Editing a minibinder against an Enterococcus TetR-type protein

The target, an HTH tetR-type domain-containing protein from Enterococcus: MGDLRTVKSKKLILHAFEVLLQEHTFEEISVTKLSEEAGISRNTFYIYYLDKYSLLDEQFSWFNDMCSRTFGTSLSISNWTKFLDELDGAGAILKNLLNREENQWVREKIKQIFADQLLENYTQSFADNELTLIGCAEAMAGIIERWMRAEAPVANKKKTIETLTLFQALIAKDESF

The starting binder, a 70-residue minibinder: PSPIEQALQIFADEPPFIDMKAKVAAGEASDEAVEAVVQRIVKNQVDYHPGILPPEQLDAFADRVREELR

Computed backbone of the complex, before any changes:
Amino acid sequence: MGDLRTVKSKKLILHAFEVLLQEHTFEEISVTKLSEEAGISRNTFYIYYLDKYSLLDEQFSWFNDMCSRTFGTSLSISNWTKFLDELDGAGAILKNLLNREENQWVREKIKQIFADQLLENYTQSFADNELTLIGCAEAMAGIIERWMRAEAPVANKKKTIETLTLFQALIAKDESF
Amino acid sequence: PSPIEQALQIFADEPPFIDMKAKVAAGEASDEAVEAVVQRIVKNQVDYHPGILPPEQLDAFADRVREELR
């Protein structure tokens, strides 16, 4: 369903989710609260989503697609620039999820996405080397978490891109073996 | 409270569970629709509420959700 009404309704729901996450944990947010904040009926919400967890599915699918595009292309600073730019422009929900300590599962989901993408794109480096895979995934998830958290001081965008590019380059160099 | 009871409490007041329970009571739910709700709840538990339910108890949790929808 790609009509303009569908796009507008989903935008209202996503904005409501973003706003509610500023003051509430995900567990505290009900479909009733989401619908009230979005200015729609509960029935309208259920036209587009099965439950509130569908909103999380959408966020992590989007994050996974960003990682896939970044790892699926040749190494470049511009790929990580695009990644961080997209995260800044469209990542407000994920940021608000990460900014609450009650939501430790969010970092675990991000780590798992990185682990899956590293294994898929650098199979020879990580097949039969689970410890290295998890270590790299943890490092990359940690860098992204620091970028996104409000209390991370001024994670310098240039330095963040350089660090991510360095990790990817080290992994790619190991693949030549 | 057991890990299964803790996990069930997360979903017991959620509309997908409540609405399906009402449909089952009214005789308006197909077996396929019930199972879809069960599997959705199991997925949400695994993905978004880790640390409550040991992995070896997932089948028992699914059975408990089926029982509660009845």

The target site offers hydrophobic side chains (Tyr53, Leu56, Phe60, Trp105) beside polar ones (Asp51, Ser54, Asp57), which the binder meets mainly with its third helix. Every binding verdict here comes from a computed assessment of the interface, and the structures too are modelled rather than measured. Edits are to the binder, and each round is compared with the working design, the best so far.

Round 1. Arg40, in the third helix, forms salt bridges with target Asp51 and Asp57 and a hydrogen bond with Ser54. The loop residue His49 packs against and hydrogen-bonds to target Tyr53. Does Arg40Pro/His49Tyr improve complementarity?

Prediction: No, binding worsens. No reliable pose emerges. Proline removes the charge and may distort the helix, though either edit could be responsible.

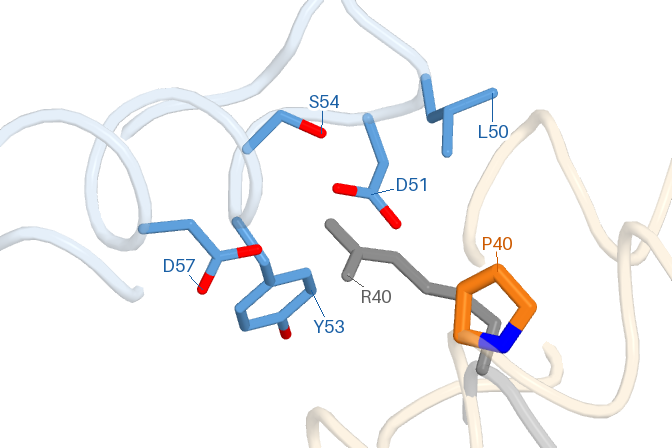
Arg40Pro near target Asp51, Ser54 and Asp57, with the old side chain gray, the new one orange and target residues blue. Dashes in these pictures mark polar contacts in a single prediction; a bond that most other predictions lack is treated as absent in the text.

Round 2. Tyr48, also in the third helix, lies against target Tyr53, Leu56, Phe60 and Trp105 and hydrogen-bonds to Asp57's side chain and backbone. Would Arg40Ile/Tyr48Trp, which also replaces the salt-bridging arginine, be preferred over the working design?

Prediction: No, the working design binds far better. The variant cannot be placed with confidence, perhaps because two polar attachments change at once.

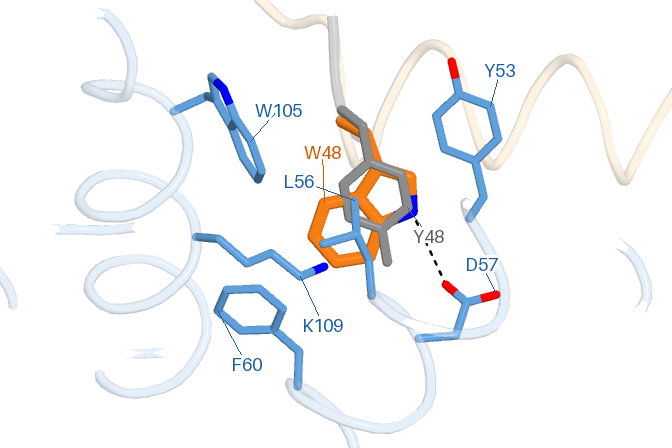
Tyr48Trp among target Tyr53, Leu56, Asp57, Phe60 and Trp105.

Round 3. Does Arg40Leu/Tyr48Trp, replacing the same two contacts with target Asp57, retain less affinity?

Prediction: Yes, it retains less. Leu40 only grazes target Leu50 and Asp51. Trp48 keeps the hydrophobic contacts and one hydrogen bond to Asp57 and reaches target Lys109, but the backbone bond goes, as does binder Pro50's contact with target Trp105. The larger ring apparently cannot offset these losses.

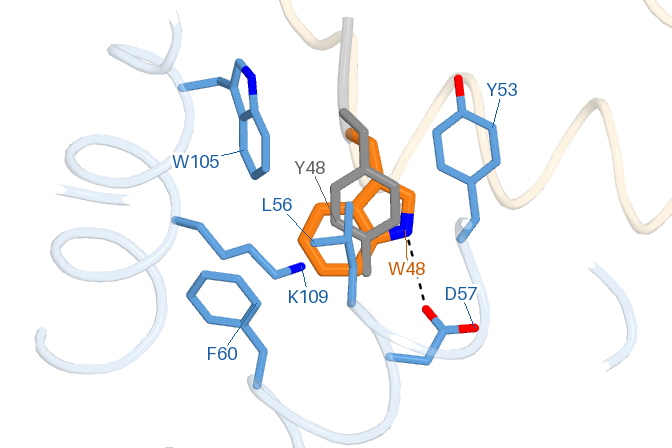
Tyr48Trp with target Tyr53, Asp57, Trp105 and Lys109.

Round 4. Rate Arg40Ile alone, at the position bridging the two target aspartates: helps, hurts or neutral?

Prediction: Hurts. Ile40 rests on target Leu50 and binder Pro16 meets target Asp51, but the salt bridges vanish, along with binder Asn44's hydrogen bond to Asp51. Hydrophobic contact seems a poor substitute for charge here. Round 2's larger drop suggests that Trp48 adds its own cost alongside Ile40.

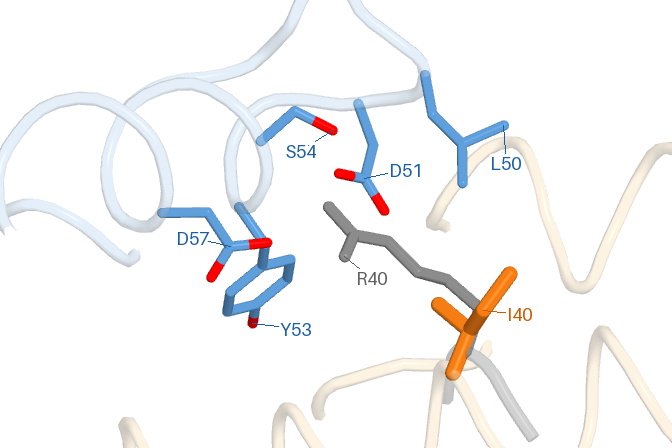
Arg40Ile beside target Leu50, Asp51 and Asp57.

Round 5. Tyr48 and the loop residue Pro50 both touch target Trp105. Does Tyr48Leu/Pro50Phe improve the fit?

Prediction: No, binding worsens greatly. There is no trustworthy pose. Leucine lacks tyrosine's ring and hydroxyl, and phenylalanine may reshape the loop, but their effects cannot be separated.

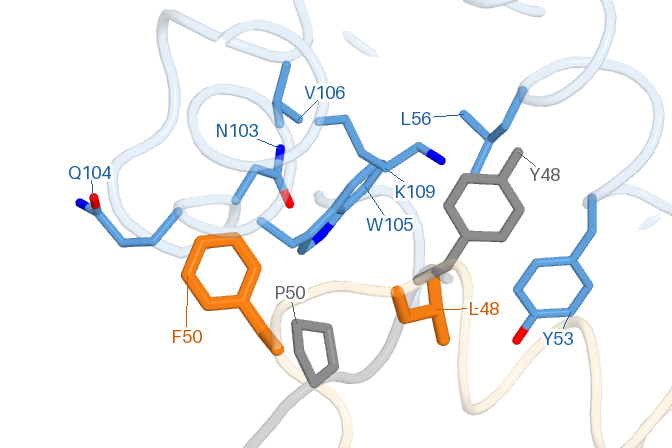
Tyr48Leu/Pro50Phe laid onto the earlier design's pose, near target Tyr53, Leu56 and Trp105.

Round 6. Would Tyr48Lys be preferred at the position touching both target Asp57 and the hydrophobic patch?

Prediction: No, the working design binds much better. The variant finds no convincing placement. Lysine could in principle pair with Asp57, but its thin, charged side chain probably cannot cover the patch as a ring does.

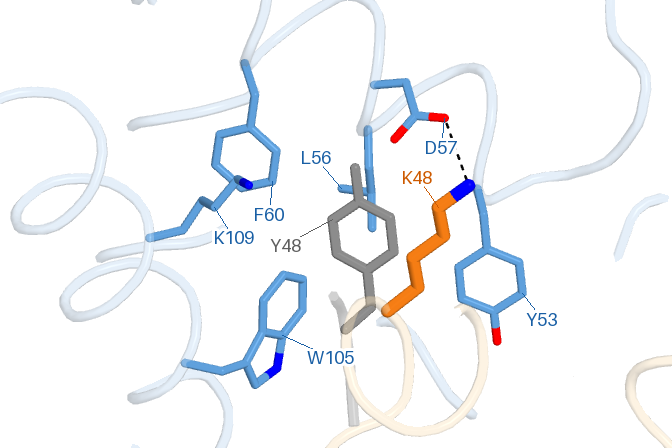
Tyr48Lys facing target Tyr53, Leu56, Asp57, Phe60 and Trp105.

Round 7. Met20, in the second helix, has no steady target contact, while Lys43, in the third, forms a salt bridge with target Asp57. Does Met20Phe/Lys43Tyr retain less affinity?

Prediction: Yes, it retains less. Phe20 stays out of the interface, Tyr43 hydrogen-bonds to Asp57, and binder Pro16 gains contact with target Tyr46. Trading a charge pair for a neutral bond is a plausible cause, though Phe20 may affect the fold.

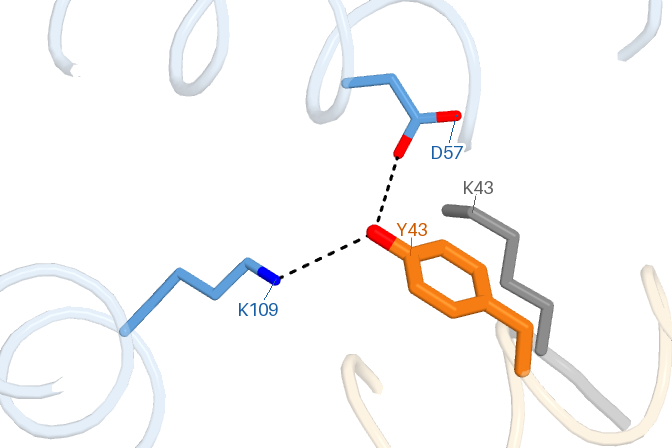
Lys43Tyr near target Asp57 and Lys109.

Round 8. Asn44, a helical turn beyond Arg40, shares its partner, target Asp51, and also packs against target Tyr53. Does Arg40Ala/Asn44Met help, hurt or make no difference?

Prediction: It hurts badly. No dependable pose is found. Neither new side chain can replace the polar bonds to Asp51, which may explain the drop.

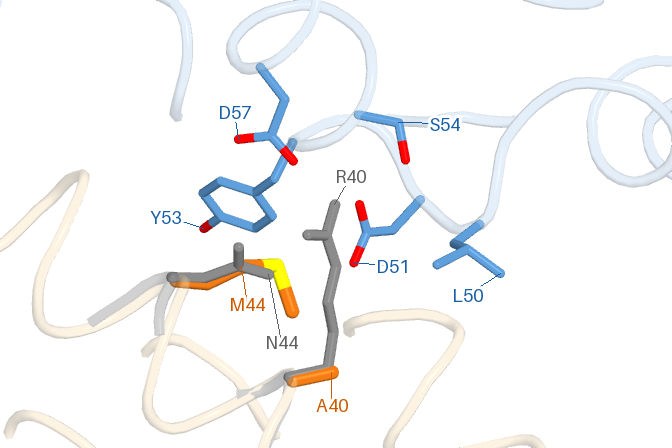
Arg40Ala/Asn44Met laid onto the earlier design's pose, beside target Asp51, Tyr53 and Asp57.

Round 9. Glu14, in a loop, just brushes target Lys52, and Asn44 hydrogen-bonds to target Asp51. Does Glu14Asp/Asn44Arg improve complementarity?

Prediction: No, binding worsens. Arg44 pairs with target Asp51 and Asp57, but binder Arg40 loses both salt bridges and its bond to target Ser54, settling against target Leu50. The arginines seem to compete for partners. Asp14 also sits near the like charge of Asp51.

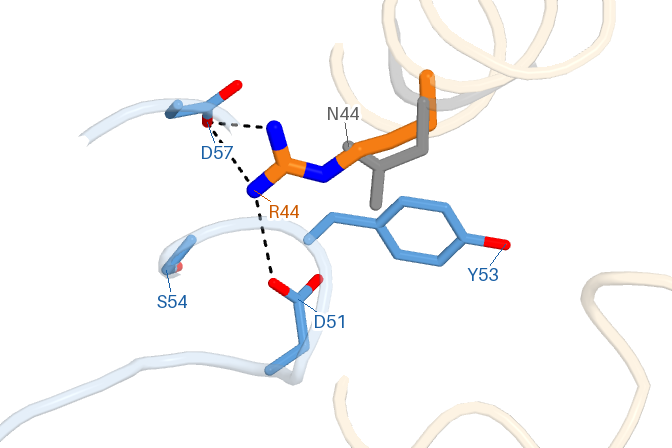
Asn44Arg with target Asp51, Tyr53 and Asp57.

Round 10. Lys43 pairs with target Asp57. Would Lys43Leu be preferred?

Prediction: No, the working design binds better. Leu43 makes no lasting contact, and binder Asn44 loses its bond to target Asp51. Binder Asp47 no longer lies close to Asp57, but that relief apparently does not repay the lost salt bridge.

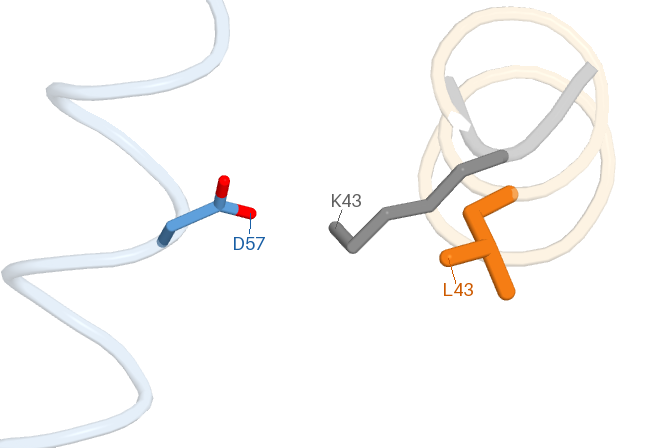
Lys43Leu beside target Asp57.

Round 11. Asn44 touches target Asp51 and Tyr53. Does Asn44Phe retain less affinity?

Prediction: Yes, far less. Its placement is uncertain. A bulky ring unable to hydrogen-bond to Asp51 probably suits this polar spot poorly.

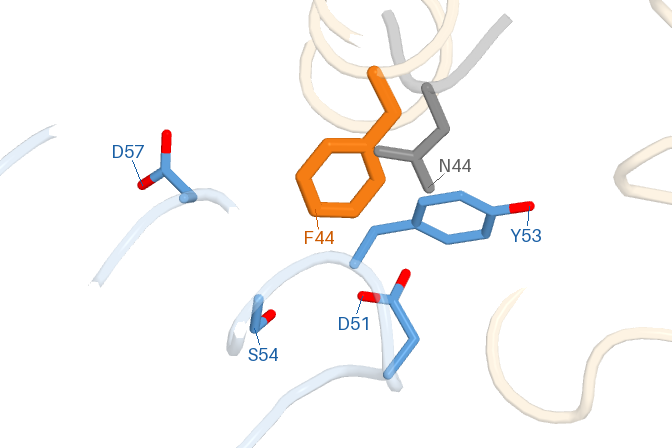
Asn44Phe near target Asp51 and Tyr53.

Round 12. Ile10, in the first helix, skims target Tyr53, while His49 packs against it and hydrogen-bonds to it. Rate Ile10Val/His49Ser: helps, hurts or neutral?

Prediction: Hurts. Both smaller residues scarcely reach Tyr53, and binder Phe11 loses its contact there too. The pair likely leaves that ring less well enclosed.

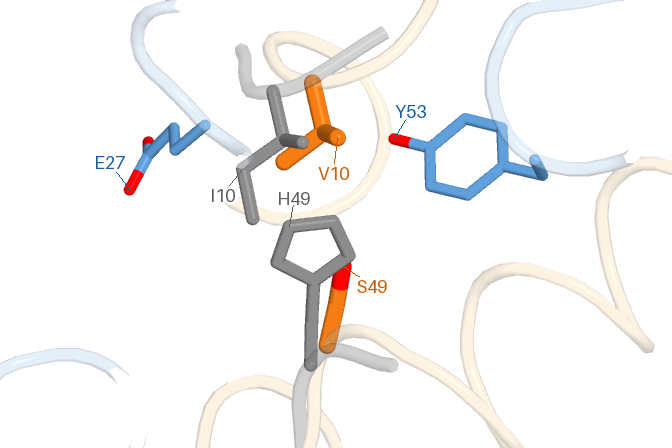
Ile10Val/His49Ser with target Glu27 and Tyr53.

Round 13. Asn44 and His49 both touch target Tyr53 and hydrogen-bond to target Asp51 and Tyr53, respectively. Does Asn44Tyr/His49Leu improve the fit?

Prediction: No, binding worsens sharply. No clear pose results. This echoes the ring at position 44 in round 11, although leucine also gives up histidine's hydrogen bond.

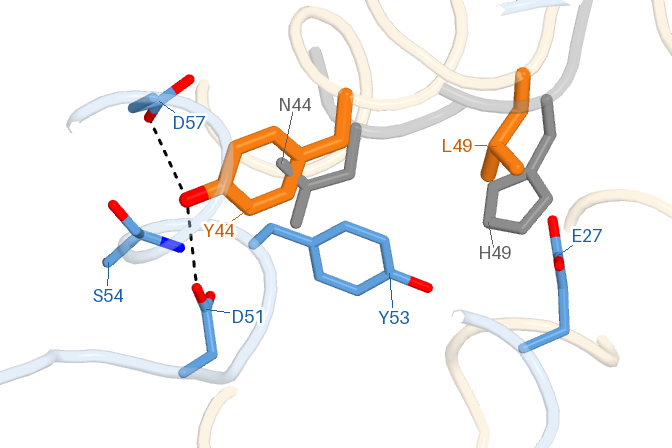
Asn44Tyr/His49Leu near target Asp51, Tyr53 and Asp57.

Round 14. Pro16, in the second helix, lightly touches target Leu50 and Asp51. Would Pro16Glu be preferred?

Prediction: Yes, it binds far better, and becomes the working design. Glu16 hydrogen-bonds to target Tyr46 and packs against Tyr46 and Asp51. Binder Arg40 adds contact with target Leu50 while keeping its salt bridges. The longer polar side chain seems to widen the interface, and removing proline may also relax the backbone.

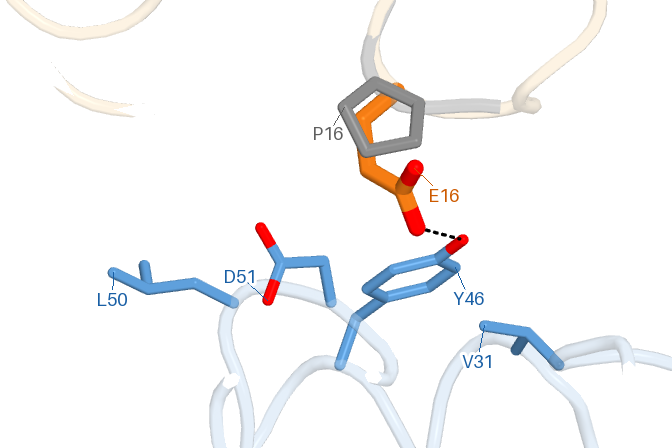
Pro16Glu beside target Tyr46, Leu50 and Asp51.

Round 15. Glu14 grazes target Lys52, and Arg40 now contacts target Leu50, Asp51, Ser54 and Asp57. Does Glu14His/Arg40Glu retain less affinity than the working design?

Prediction: Yes, much less. The model gives no credible pose. Glu40 would face two negative aspartates, making repulsion a likely cause, though His14 is not tested alone.

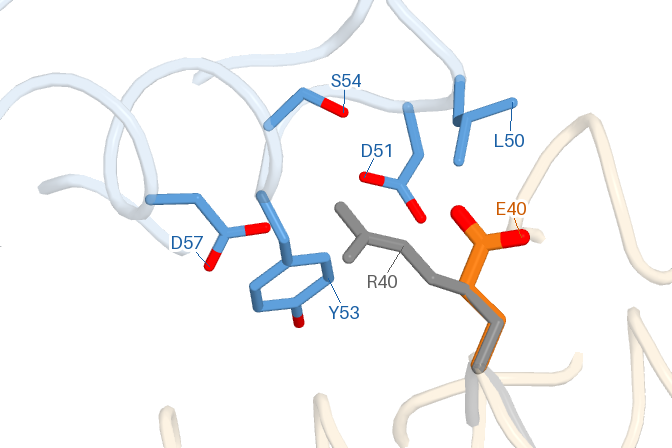
Arg40Glu laid onto the earlier design's pose, near target Asp51, Ser54 and Asp57.

Round 16. Phe11, in the first helix, rests against target Tyr53. Does Phe11Leu help, hurt or make no difference?

Prediction: It hurts. Leu11 has no consistent target contact. Binder Glu14 now packs against and hydrogen-bonds to Tyr53, but this apparently does not replace the contact between aromatic rings.

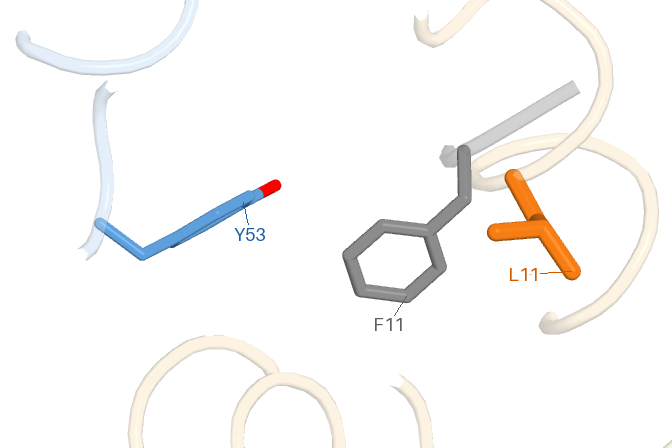
Phe11Leu beside target Tyr53.

Round 17. Pro15, in the second helix, barely reaches target Arg42 and Tyr46, while Glu16 engages target Tyr46 and Asp51. Does Pro15Asp/Glu16Arg improve complementarity?

Prediction: Yes, binding improves, and both edits are kept. Asp15 takes over the packing and hydrogen bond with Tyr46 and adds a salt bridge to target Arg42. Arg16 merely brushes target Leu50, and binder Glu14 comes near the like charge of Asp51. The new salt bridge may explain the gain, but neither edit is isolated.

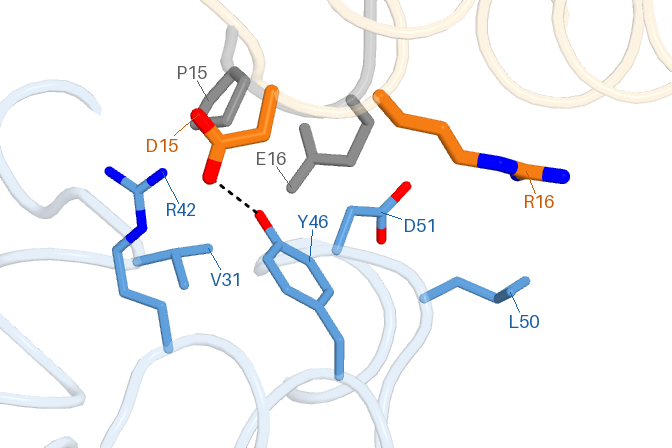
Pro15Asp/Glu16Arg with target Arg42, Tyr46, Leu50 and Asp51.

The best design overall carries Pro15Asp/Pro16Arg relative to the start. It has a confidently modelled interface and is predicted to bind far better than the starting binder.

Its sequence: PSPIEQALQIFADEDRFIDMKAKVAAGEASDEAVEAVVQRIVKNQVDYHPGILPPEQLDAFADRVREELR

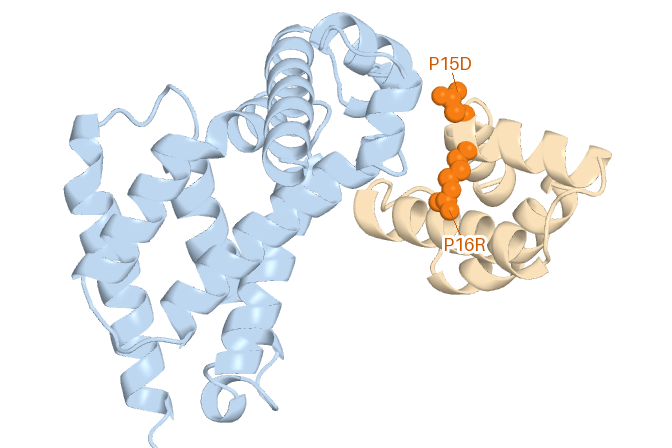
The whole final complex, with the target pale blue, the binder pale orange and side chains that differ from the start as orange spheres.

The predictions favor a binder with tyrosine at 48, covering the target's hydrophobic patch while hydrogen-bonding to Asp57. They favor positive side chains, Arg40 and Lys43, facing the target's acidic residues, and a compact polar Asn44 next to Asp51. Around target Tyr53 they favor Phe11 and, less certainly because it is never edited alone, His49. At binder position 15 or 16 they favor an acidic side chain that reaches target Tyr46, with the best design also pairing it with target Arg42.

The predictions weigh against neutral or negative residues at binder positions 40 and 43, bulky rings or a competing arginine at 44, loss of the ring at 48, and smaller side chains around target Tyr53.